# Reading a Nanobody Interface on a Helix-Hairpin-Helix Protein

The target is a bacterial protein with a helix-hairpin-helix domain, a fold best known for binding DNA. The binder is a nanobody, a single antibody domain that grips mainly through three loops, CDR1, CDR2 and CDR3. Both chains are numbered sequentially from their first residue, so nanobody positions may differ from antibody numbering schemes.

Target sequence: MTADLPKVGAPAGRALAAHGIHTLRDVARHTEAELRAMHGVGPKAVGILRESLERHGLALRNEDLDRPTRKE

Starting design: QVQLQESGGGLVQAGGSLRLSCAASGTILPIVYGGWYRQAPGKERELVASINNLDVTDYADSVKGRFTISRDNAKNTVYLQMNSLKPEDTAVYYCAVAILSSRRPGRLERYWGQGTQVTVSS

Modelled complex:
């Protein structure tokens, strides 16, 4: 199943589209570091993507289960 | 209750191989994401290898080309094949997985194994 991207803000949305990322399955092929390297994709946008991935039973590439769960 | 059973660790000569297994029991729900971590004495725990449920894998630079992570959905098990082992690989290896929650739809629950010792002698 290909799920649509959540709303992540206009800058992040444009950056994802410019890198050919149109679905949550596309997002799951990337690391957080790769996403954060895209201009306009900040910690808030990645957090939204991660939450949406979780709701659809997906995870980022190289997702780190040892990371803190606190929002920042 | 979900439990992780780790196996396959032990003592091996440098250049040898080991295969770690991590089986999730107490659930029929699939592993969404699995990883192997290691911690040597006096060091921070580090991610060694990971695999998600699209079979996208990643590895620490120190193990690329030597270690292979895989999974078997039918057995709800994650494996780490460790080849060309070096003394520097000596550590306690932990399995960690994220599994869909039966209680909270759309949520993942994290589970950690108790760790298995891998010792590589020169």
């Amino acid at each position: 199943m290909t799920a649509d991207l959540p709303k992540v803000g206009a800058p992040a949305g444009r950056a994802l589209a410019a890198h050919g990322i149109h679905t949550l399955r596309d997002v799951a092929r990337h690391t957080e570091a790769e996403l954060r390297a895209m201009h306009g994709v900040g910690p808030k946008a990645v957090g939204i993507l991660r939450e949406s991935l979780e709701r659809h039973g997906l995870a980022l590439r190289n997702e780190d289960l040892d990371r803190p769960t606190r929002k920042e | 209750q979900v439990q992780l059973q780790e196996s396959g660790g032990g003592l091996v000569q440098a250049g040898g191989s080991l295969r770690l297994s991590c089986a999730a029991s107490g659930t029929i729900l699939p592993i969404v994401y699995g990883g192997w971590y290691r911690q040597a004495p006096g060091k921070e725990r580090e991610l060694v290898a990971s695999i998600n449920n699209l079979d996208v894998t990643d590895y620490a630079d120190s193990v690329k080309g030597r270690f292979t992570i895989s999974r078997d959905n039918a057995k709800n098990t994650v494996y780490l094949q460790m080849n060309s082992l070096k003394p520097e690989d000596t550590a306690v290896y932990y399995c960690a997985v994220a599994i869909l929650s039966s209680r909270r739809p759309g949520r993942l629950e994290r589970y950690w194994g108790q760790g298995t010792q891998v010792t590589v002698s020169s």

Everything reported here, structures and binding outcomes alike, was computed from models of the two proteins together; nothing was measured.

In its starting model, the nanobody sat against two helices of the target and the long loop region that follows them. From CDR1, V32 lay against the target's G57 and L58, while Y33 covered A59, N62, E63 and L65 and hydrogen-bonded to the backbone of E63. In CDR2, N52 and N53 bonded to target backbone, L54 rested on R25 and L58, V56 on R29 and R61, and D58 met N62. In CDR3, A96 and R110 touched L65, and L108 met E54. The framework contributed too: R45 formed a salt bridge with D66, Y37 hydrogen-bonded to D64 and to the backbone of L65, and W112 packed on L65 and D66.

Each step below made one swap in the working design, the best version so far. The starting design was the first to hold that place.

## Step 1: V to I at position 32

The swap was V to I at position 32, in CDR1. Predicted binding was essentially unchanged, and the starting design remained the working design. V32 had packed on the target's G57 and L58, and I32 did the same. Nearby, the binder's R107 gained a salt bridge with the target's E54, while the backbone of L108 lost its hydrogen bond to that residue. Both side chains are nonpolar and close in size, which probably explains why the exchange mattered so little.

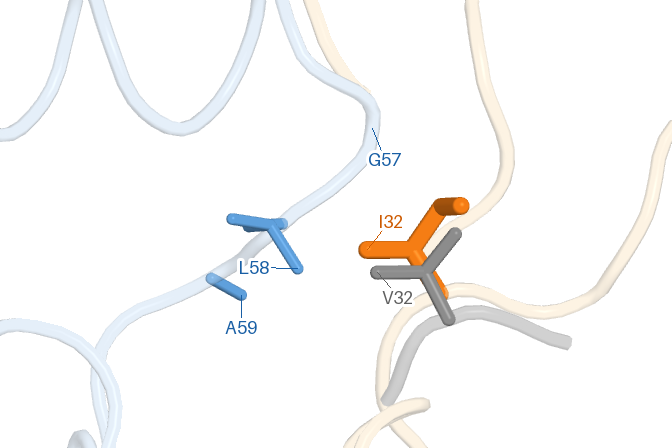
V to I at position 32, with the old side chain in gray, the new one in orange and the target's G57, L58 and A59 in blue. Each close-up shows one of several predicted models, with close polar atoms joined by dashes; a bond that most other predictions lack is treated as absent in the text.

## Step 2: D to E at position 58

At position 58, near the end of CDR2, D became E. This gave weaker predicted binding, so the working design kept D58. That residue had hydrogen-bonded to the target's N62 and packed against it. With E58, the model no longer placed the two proteins together with confidence, so no replacement contacts can be read. E carries the same charge on a longer side chain, and the likely problem is that extra length.

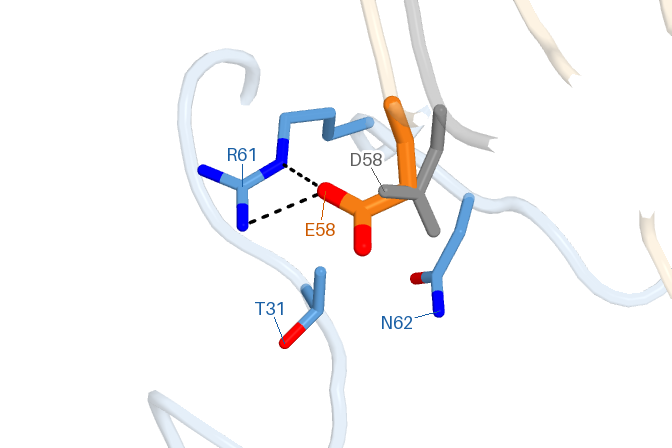
D to E at position 58, with the target's T31, R61 and N62.

## Step 3: A to V at position 98

Here A gave way to V at position 98, in CDR3. The result was a predicted loss, and A98 stayed. The original side chain only grazed the target's L65. The model of the V98 version was too uncertain to show what the new side chain would touch. Both residues are nonpolar, so the added bulk is the plausible culprit.

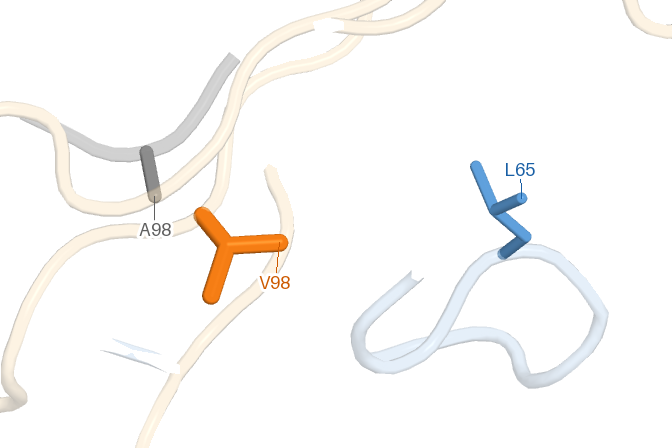
A to V at position 98, with the target's L65.

## Step 4: L to S at position 54

This step put S in place of L at position 54, in CDR2. Binding was predicted to be weaker, and the working design did not change. L54 had packed on the target's R25 and L58; the S54 version yielded no reliable arrangement at the interface. S is smaller and polar, so it probably could not replace the nonpolar surface that L had offered to L58.

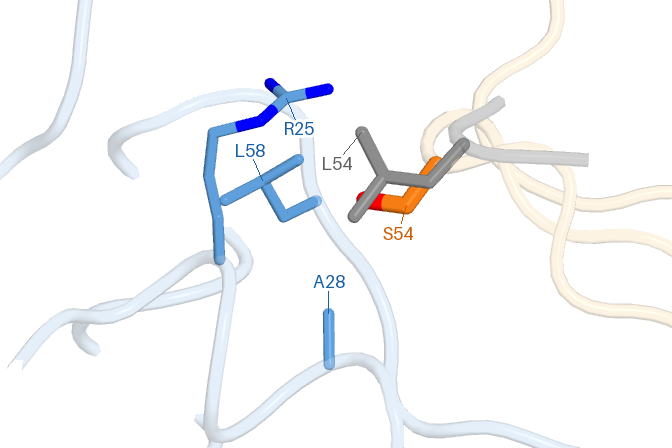
L to S at position 54, with the target's R25, A28 and L58.

## Step 5: G to Y at position 106

G was exchanged for Y at position 106, in CDR3. The prediction barely moved, and G106 was retained. G106 had made only marginal contact with the target's E54 and R55, whereas Y106 packed on R55. A large aromatic ring therefore found something to touch, yet no predicted gain followed. The contacts do not say why.

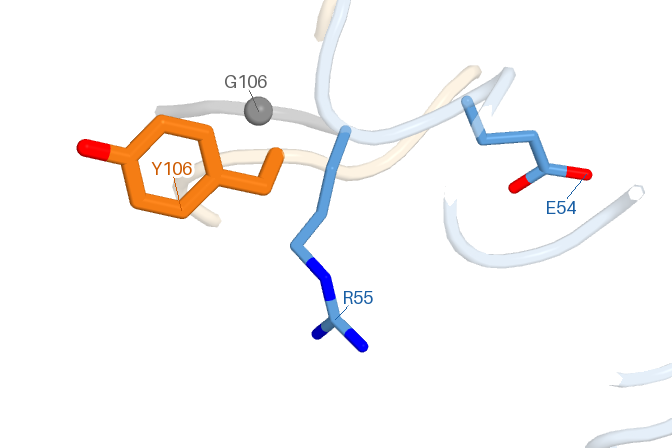
G to Y at position 106, with the target's E54 and R55.

## Step 6: N to S at position 53

The next swap was N to S at position 53, in CDR2. Predicted binding was stronger, and the version with S53 became the working design. The recorded contact was the same before and after: the side chain of N53 had hydrogen-bonded to the backbone of the target's G57, and so did that of S53. S is the smaller residue and can still form such a bond, but the contacts alone do not explain the improvement.

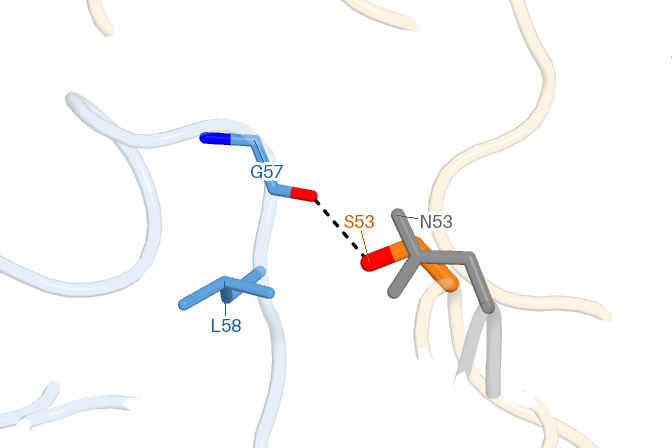
N to S at position 53, with the target's G57 and L58.

## Step 7: Y to R at position 33

In CDR1, Y was replaced by R at position 33. The swap brought a predicted loss, leaving Y33 in the working design. Y33 had packed on the target's A59, N62, E63 and L65, with hydrogen bonds to the backbone of N62 and E63. Once R33 was introduced, the modeled complex lost its confident placement. The target's E63 could in principle attract a positive charge, but A59 and L65 are nonpolar, and a charged side chain is probably a poor neighbor for them.

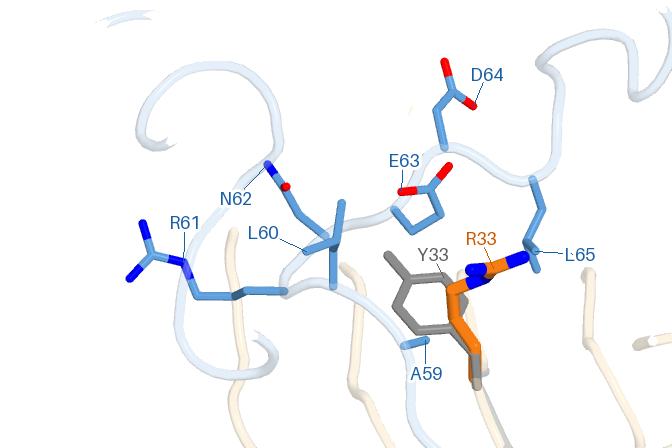
Y to R at position 33, with the target's A59, L60, R61, N62, E63, D64 and L65.

## Step 8: R to K at position 110

Position 110, in CDR3, went from R to K. Predicted binding held level, and R110 stayed in place. R110 had packed on the target's L65 and hydrogen-bonded to T69. K110 kept the packing but not the bond. Since both side chains are long and positively charged, the shared character may have been enough to hold the prediction steady.

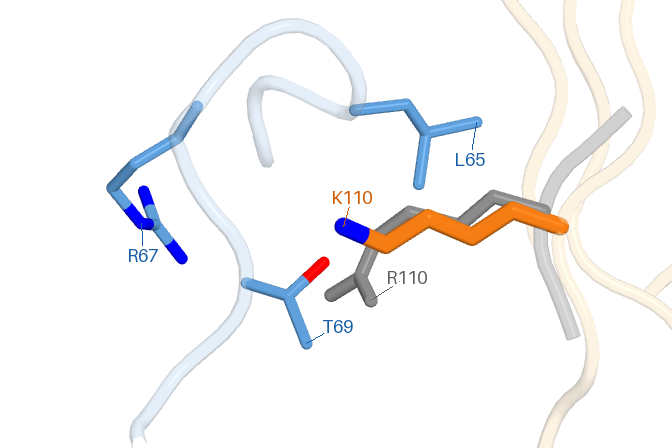
R to K at position 110, with the target's L65, R67 and T69.

## Step 9: I to D at position 28

I was swapped for D at position 28, in CDR1. No meaningful difference was predicted, and the working design kept I28. Neither side chain had a lasting contact with the target. The change from nonpolar to negatively charged is drastic, but it probably took place too far from the target to matter.

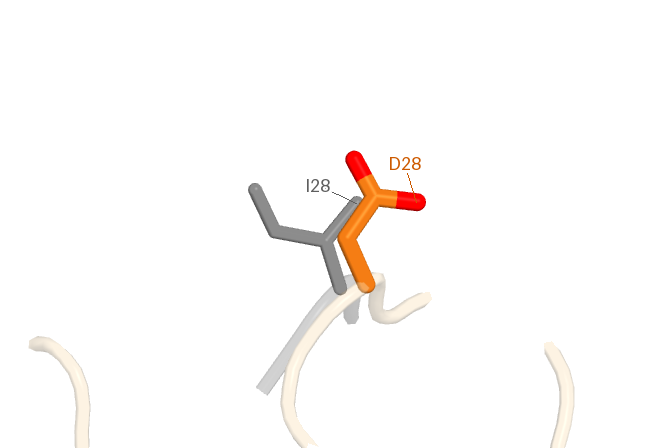
I to D at position 28, where no target residue is close enough to be drawn.

## Step 10: L to Y at position 54

Position 54 was revisited, this time with Y in place of L. There was a large predicted loss, and L54 remained. As before, L54 had packed on the target's R25 and L58. The Y54 version gave no trustworthy pose from which to read new contacts. Y is bulkier and aromatic, and it probably did not fit the space that L had filled. Together with the weaker S54 version, this suggests a site that needs nonpolar surface of limited size.

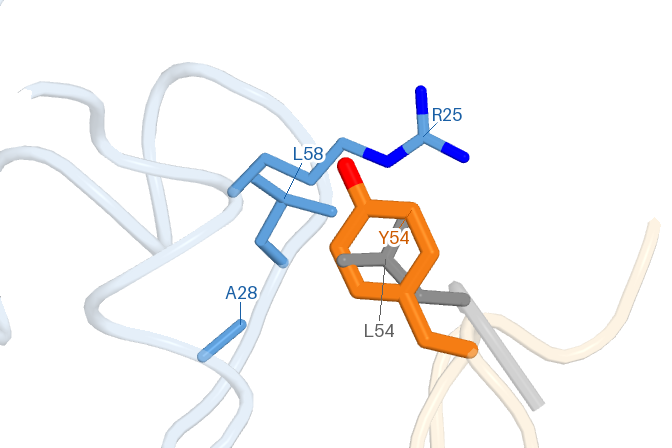
L to Y at position 54, with the target's R25, A28 and L58.

## Step 11: I to S at position 28

Position 28 was also revisited, with S replacing I. Once again the prediction was about level, so I28 was kept. Neither I28 nor S28 had a steady contact with the target. A small polar residue was tolerated just as a charged one had been, in keeping with a position outside the interface.

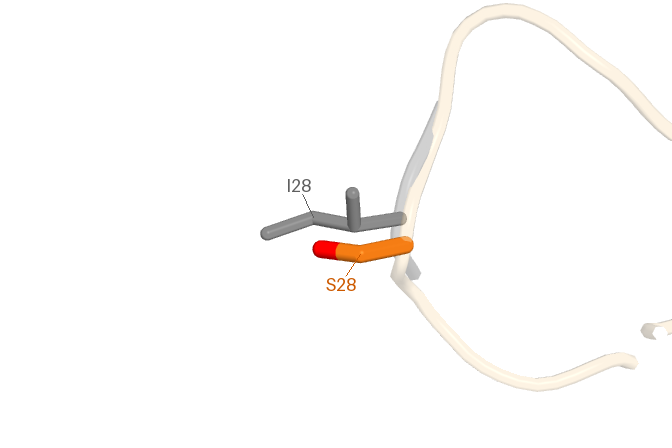
I to S at position 28, where no target residue is close enough to be drawn.

## Step 12: L to M at position 108

In CDR3, M took the place of L at position 108. Predicted binding was much the same, and L108 stayed. L108 had packed on the target's E54; M108 did so too, and its backbone also hydrogen-bonded to E54. The two side chains are nonpolar and similar in size, which fits the flat result.

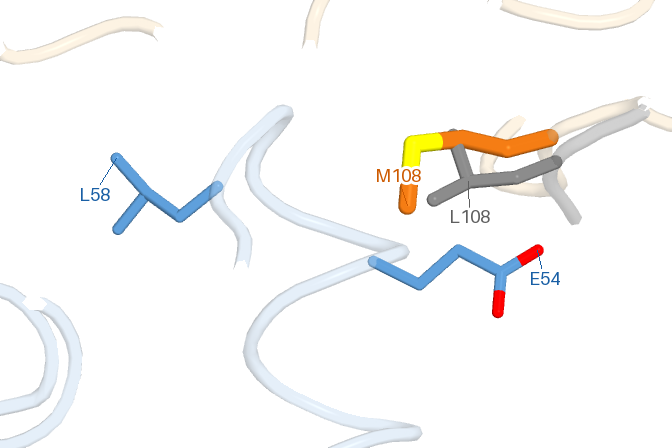
L to M at position 108, with the target's E54 and L58.

## Step 13: A to L at position 96

A was changed to L at position 96, in CDR3. The modeled complex was predicted to bind more weakly, and the working design retained A96. That small side chain had packed on the target's L65. With L96, the proteins could not be placed against each other confidently. L is also nonpolar, so its larger size is the likelier difficulty.

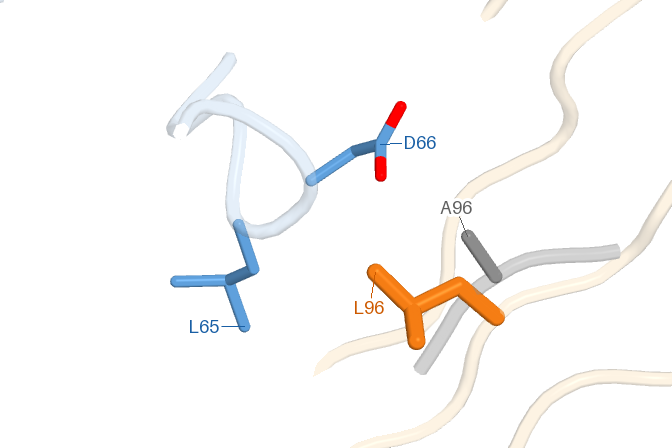
A to L at position 96, with the target's L65 and D66.

## Step 14: T to Y at position 57

This swap was T to Y at position 57, in CDR2. It led to a predicted loss, and T57 was kept. T57 had touched the target's R61 only lightly. No dependable contacts emerged for Y57. The much larger aromatic side chain may have been hard to accommodate so close to the interface.

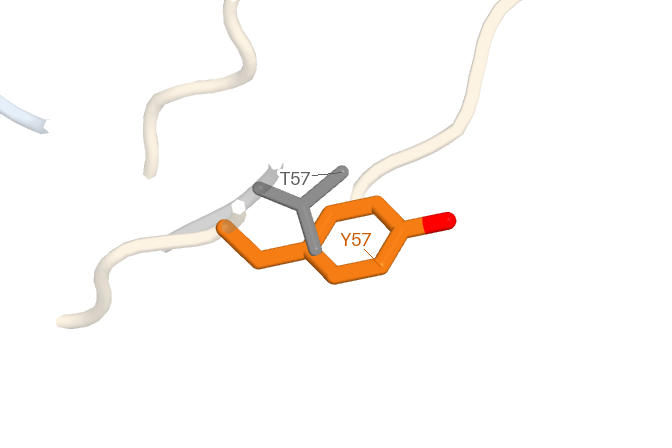
T to Y at position 57, where no target residue is close enough to be drawn.

## Step 15: L to I at position 108

Position 108 came up again, now with I for L. The prediction showed no clear change, and L108 stayed in the working design. Both residues packed on the target's E54. As with M, a nonpolar side chain of similar size seems to have served equally well.

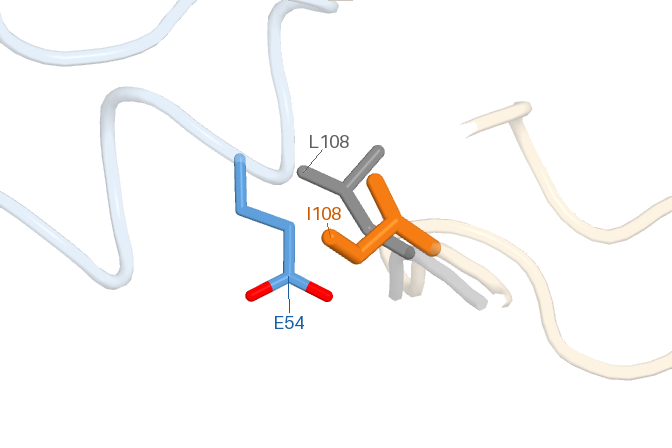
L to I at position 108, with the target's E54.

## Step 16: D to T at position 58

D was swapped for T at position 58, in CDR2. Predicted binding was weaker, and D58 held its place. In the working design, D58 packed on the target's R61 and N62 and formed a salt bridge with R61. The T58 version had no confidently modeled interface. T has no charge to pair with R61, a probable reason for the loss. The earlier E58 result shows that a negative charge alone was not enough.

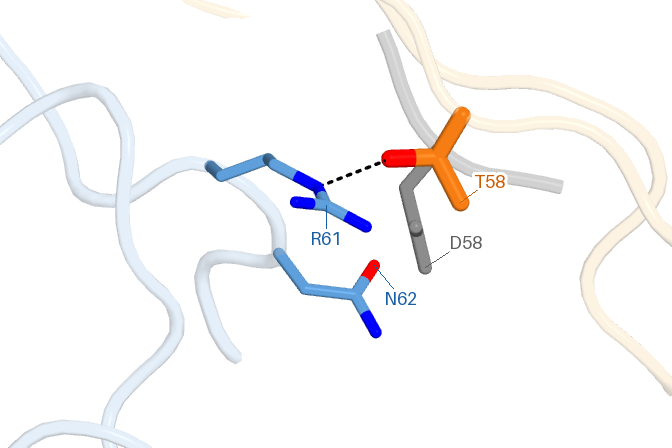
D to T at position 58, with the target's R61 and N62.

## Step 17: V to I at position 56

V was replaced by I at position 56, in CDR2. Predicted binding was stronger, so the version with I56 became the working design, still carrying S53. Both V56 and I56 packed on the target's R29 and R61. Around them, S53 exchanged its bond to the backbone of G57 for packing on L58, and L54 moved its packing from L58 to A28. I is slightly larger and equally nonpolar, so it may have filled the space beside the two arginines better.

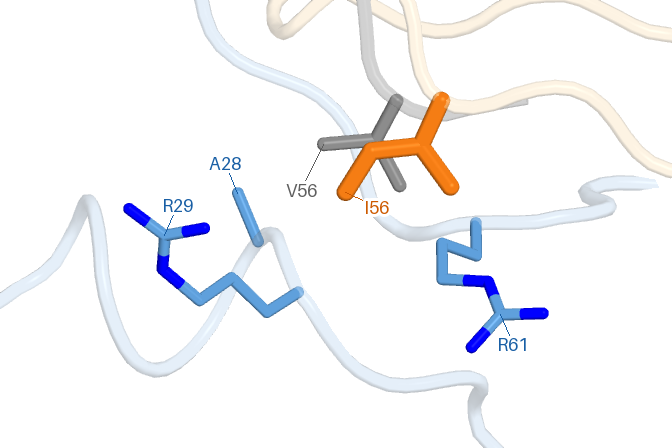
V to I at position 56, with the target's A28, R29 and R61.

## Step 18: N to Q at position 52

At position 52, in CDR2, N became Q. A large predicted loss followed, and N52 was retained. N52 had hydrogen-bonded to the backbone of the target's A28 and A59 and packed on L60 and R61. Q52 kept both bonds but lost the packing. Elsewhere, the binder's L54 shifted from A28 back to L58, R110 packed on R67, and R107 came near the like-charged R70. Q has the same polar group on a longer side chain, and that length probably disturbed a close fit.

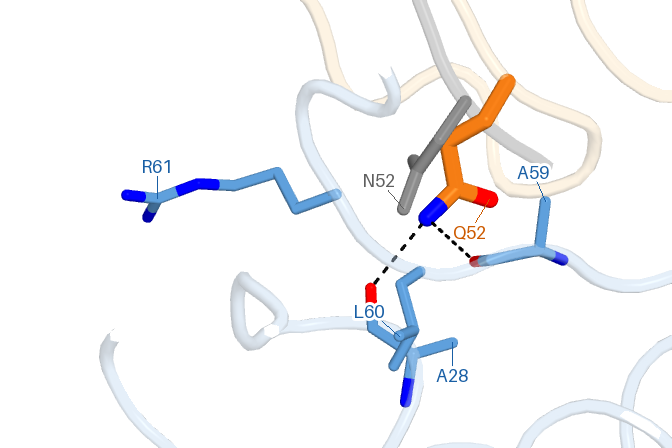
N to Q at position 52, with the target's A28, A59, L60 and R61.

## Step 19: Y to I at position 33

Position 33, in CDR1, was tried again, with I in place of Y. This produced a large predicted gain, and the version with I33 became the working design. Y33 had packed on the target's A59, N62, E63 and L65 and bonded to the backbone of E63. I33 kept the packing on A59, E63 and L65 but lost the bond and the contact with N62, while the binder's L47 newly packed on D64. A compact nonpolar side chain probably suits A59 and L65 well, which also fits the poor showing of charged R33.

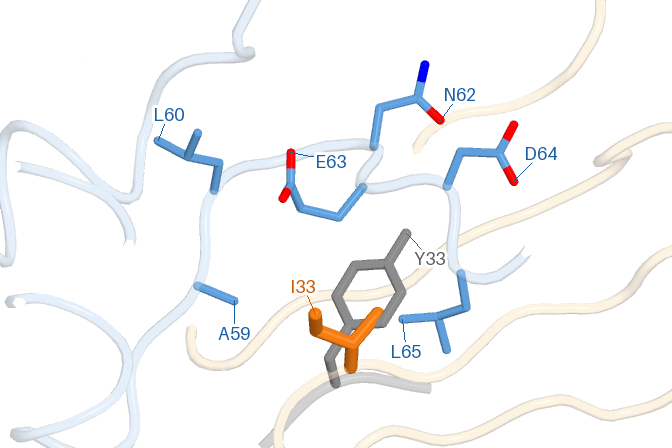
Y to I at position 33, with the target's A59, L60, N62, E63, D64 and L65.

## The final design

The best design overall was the last working design. It differs from the start by S53, I56 and I33, and its predicted binding is far stronger.

Final design: QVQLQESGGGLVQAGGSLRLSCAASGTILPIVIGGWYRQAPGKERELVASINSLDITDYADSVKGRFTISRDNAKNTVYLQMNSLKPEDTAVYYCAVAILSSRRPGRLERYWGQGTQVTVSS

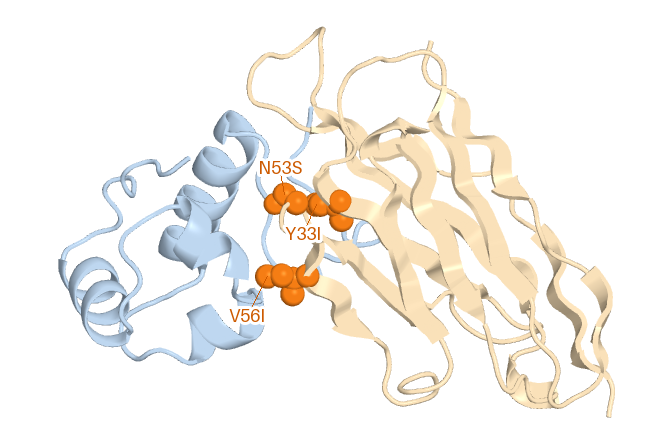
The whole final complex, with the target in pale blue, the binder in pale orange and the side chains that differ from the start as orange spheres.

## What this target wants from a binder

The predictions favor a compact, nonpolar side chain at binder position 33, facing the target's A59 and L65. I did far better than Y there, and R did worse. They also favor I over V at position 56, beside R29 and R61, and L at position 54, where both a small polar residue and a large aromatic one lost ground.

The polar positions in CDR2 appear exacting. N at 52 and D at 58 each outperformed a residue one carbon longer, and D58 also outperformed uncharged T. S was preferred to N at 53, for reasons the contacts leave open.

Extra bulk is best avoided where the binder runs close to the target: A at 96 and 98 and T at 57 all beat larger replacements. Other places are forgiving. V or I served at 32, L, M or I at 108, R or K at 110, and G or Y at 106. Position 28, away from the interface, tolerated even a charge.

In the final model, R45 pairs with the target's D66, R104 with E72, and Y37 and W112 also meet the loop around L65 and D66. None of these four was swapped, so their importance is an expectation drawn from contacts, not a tested lesson.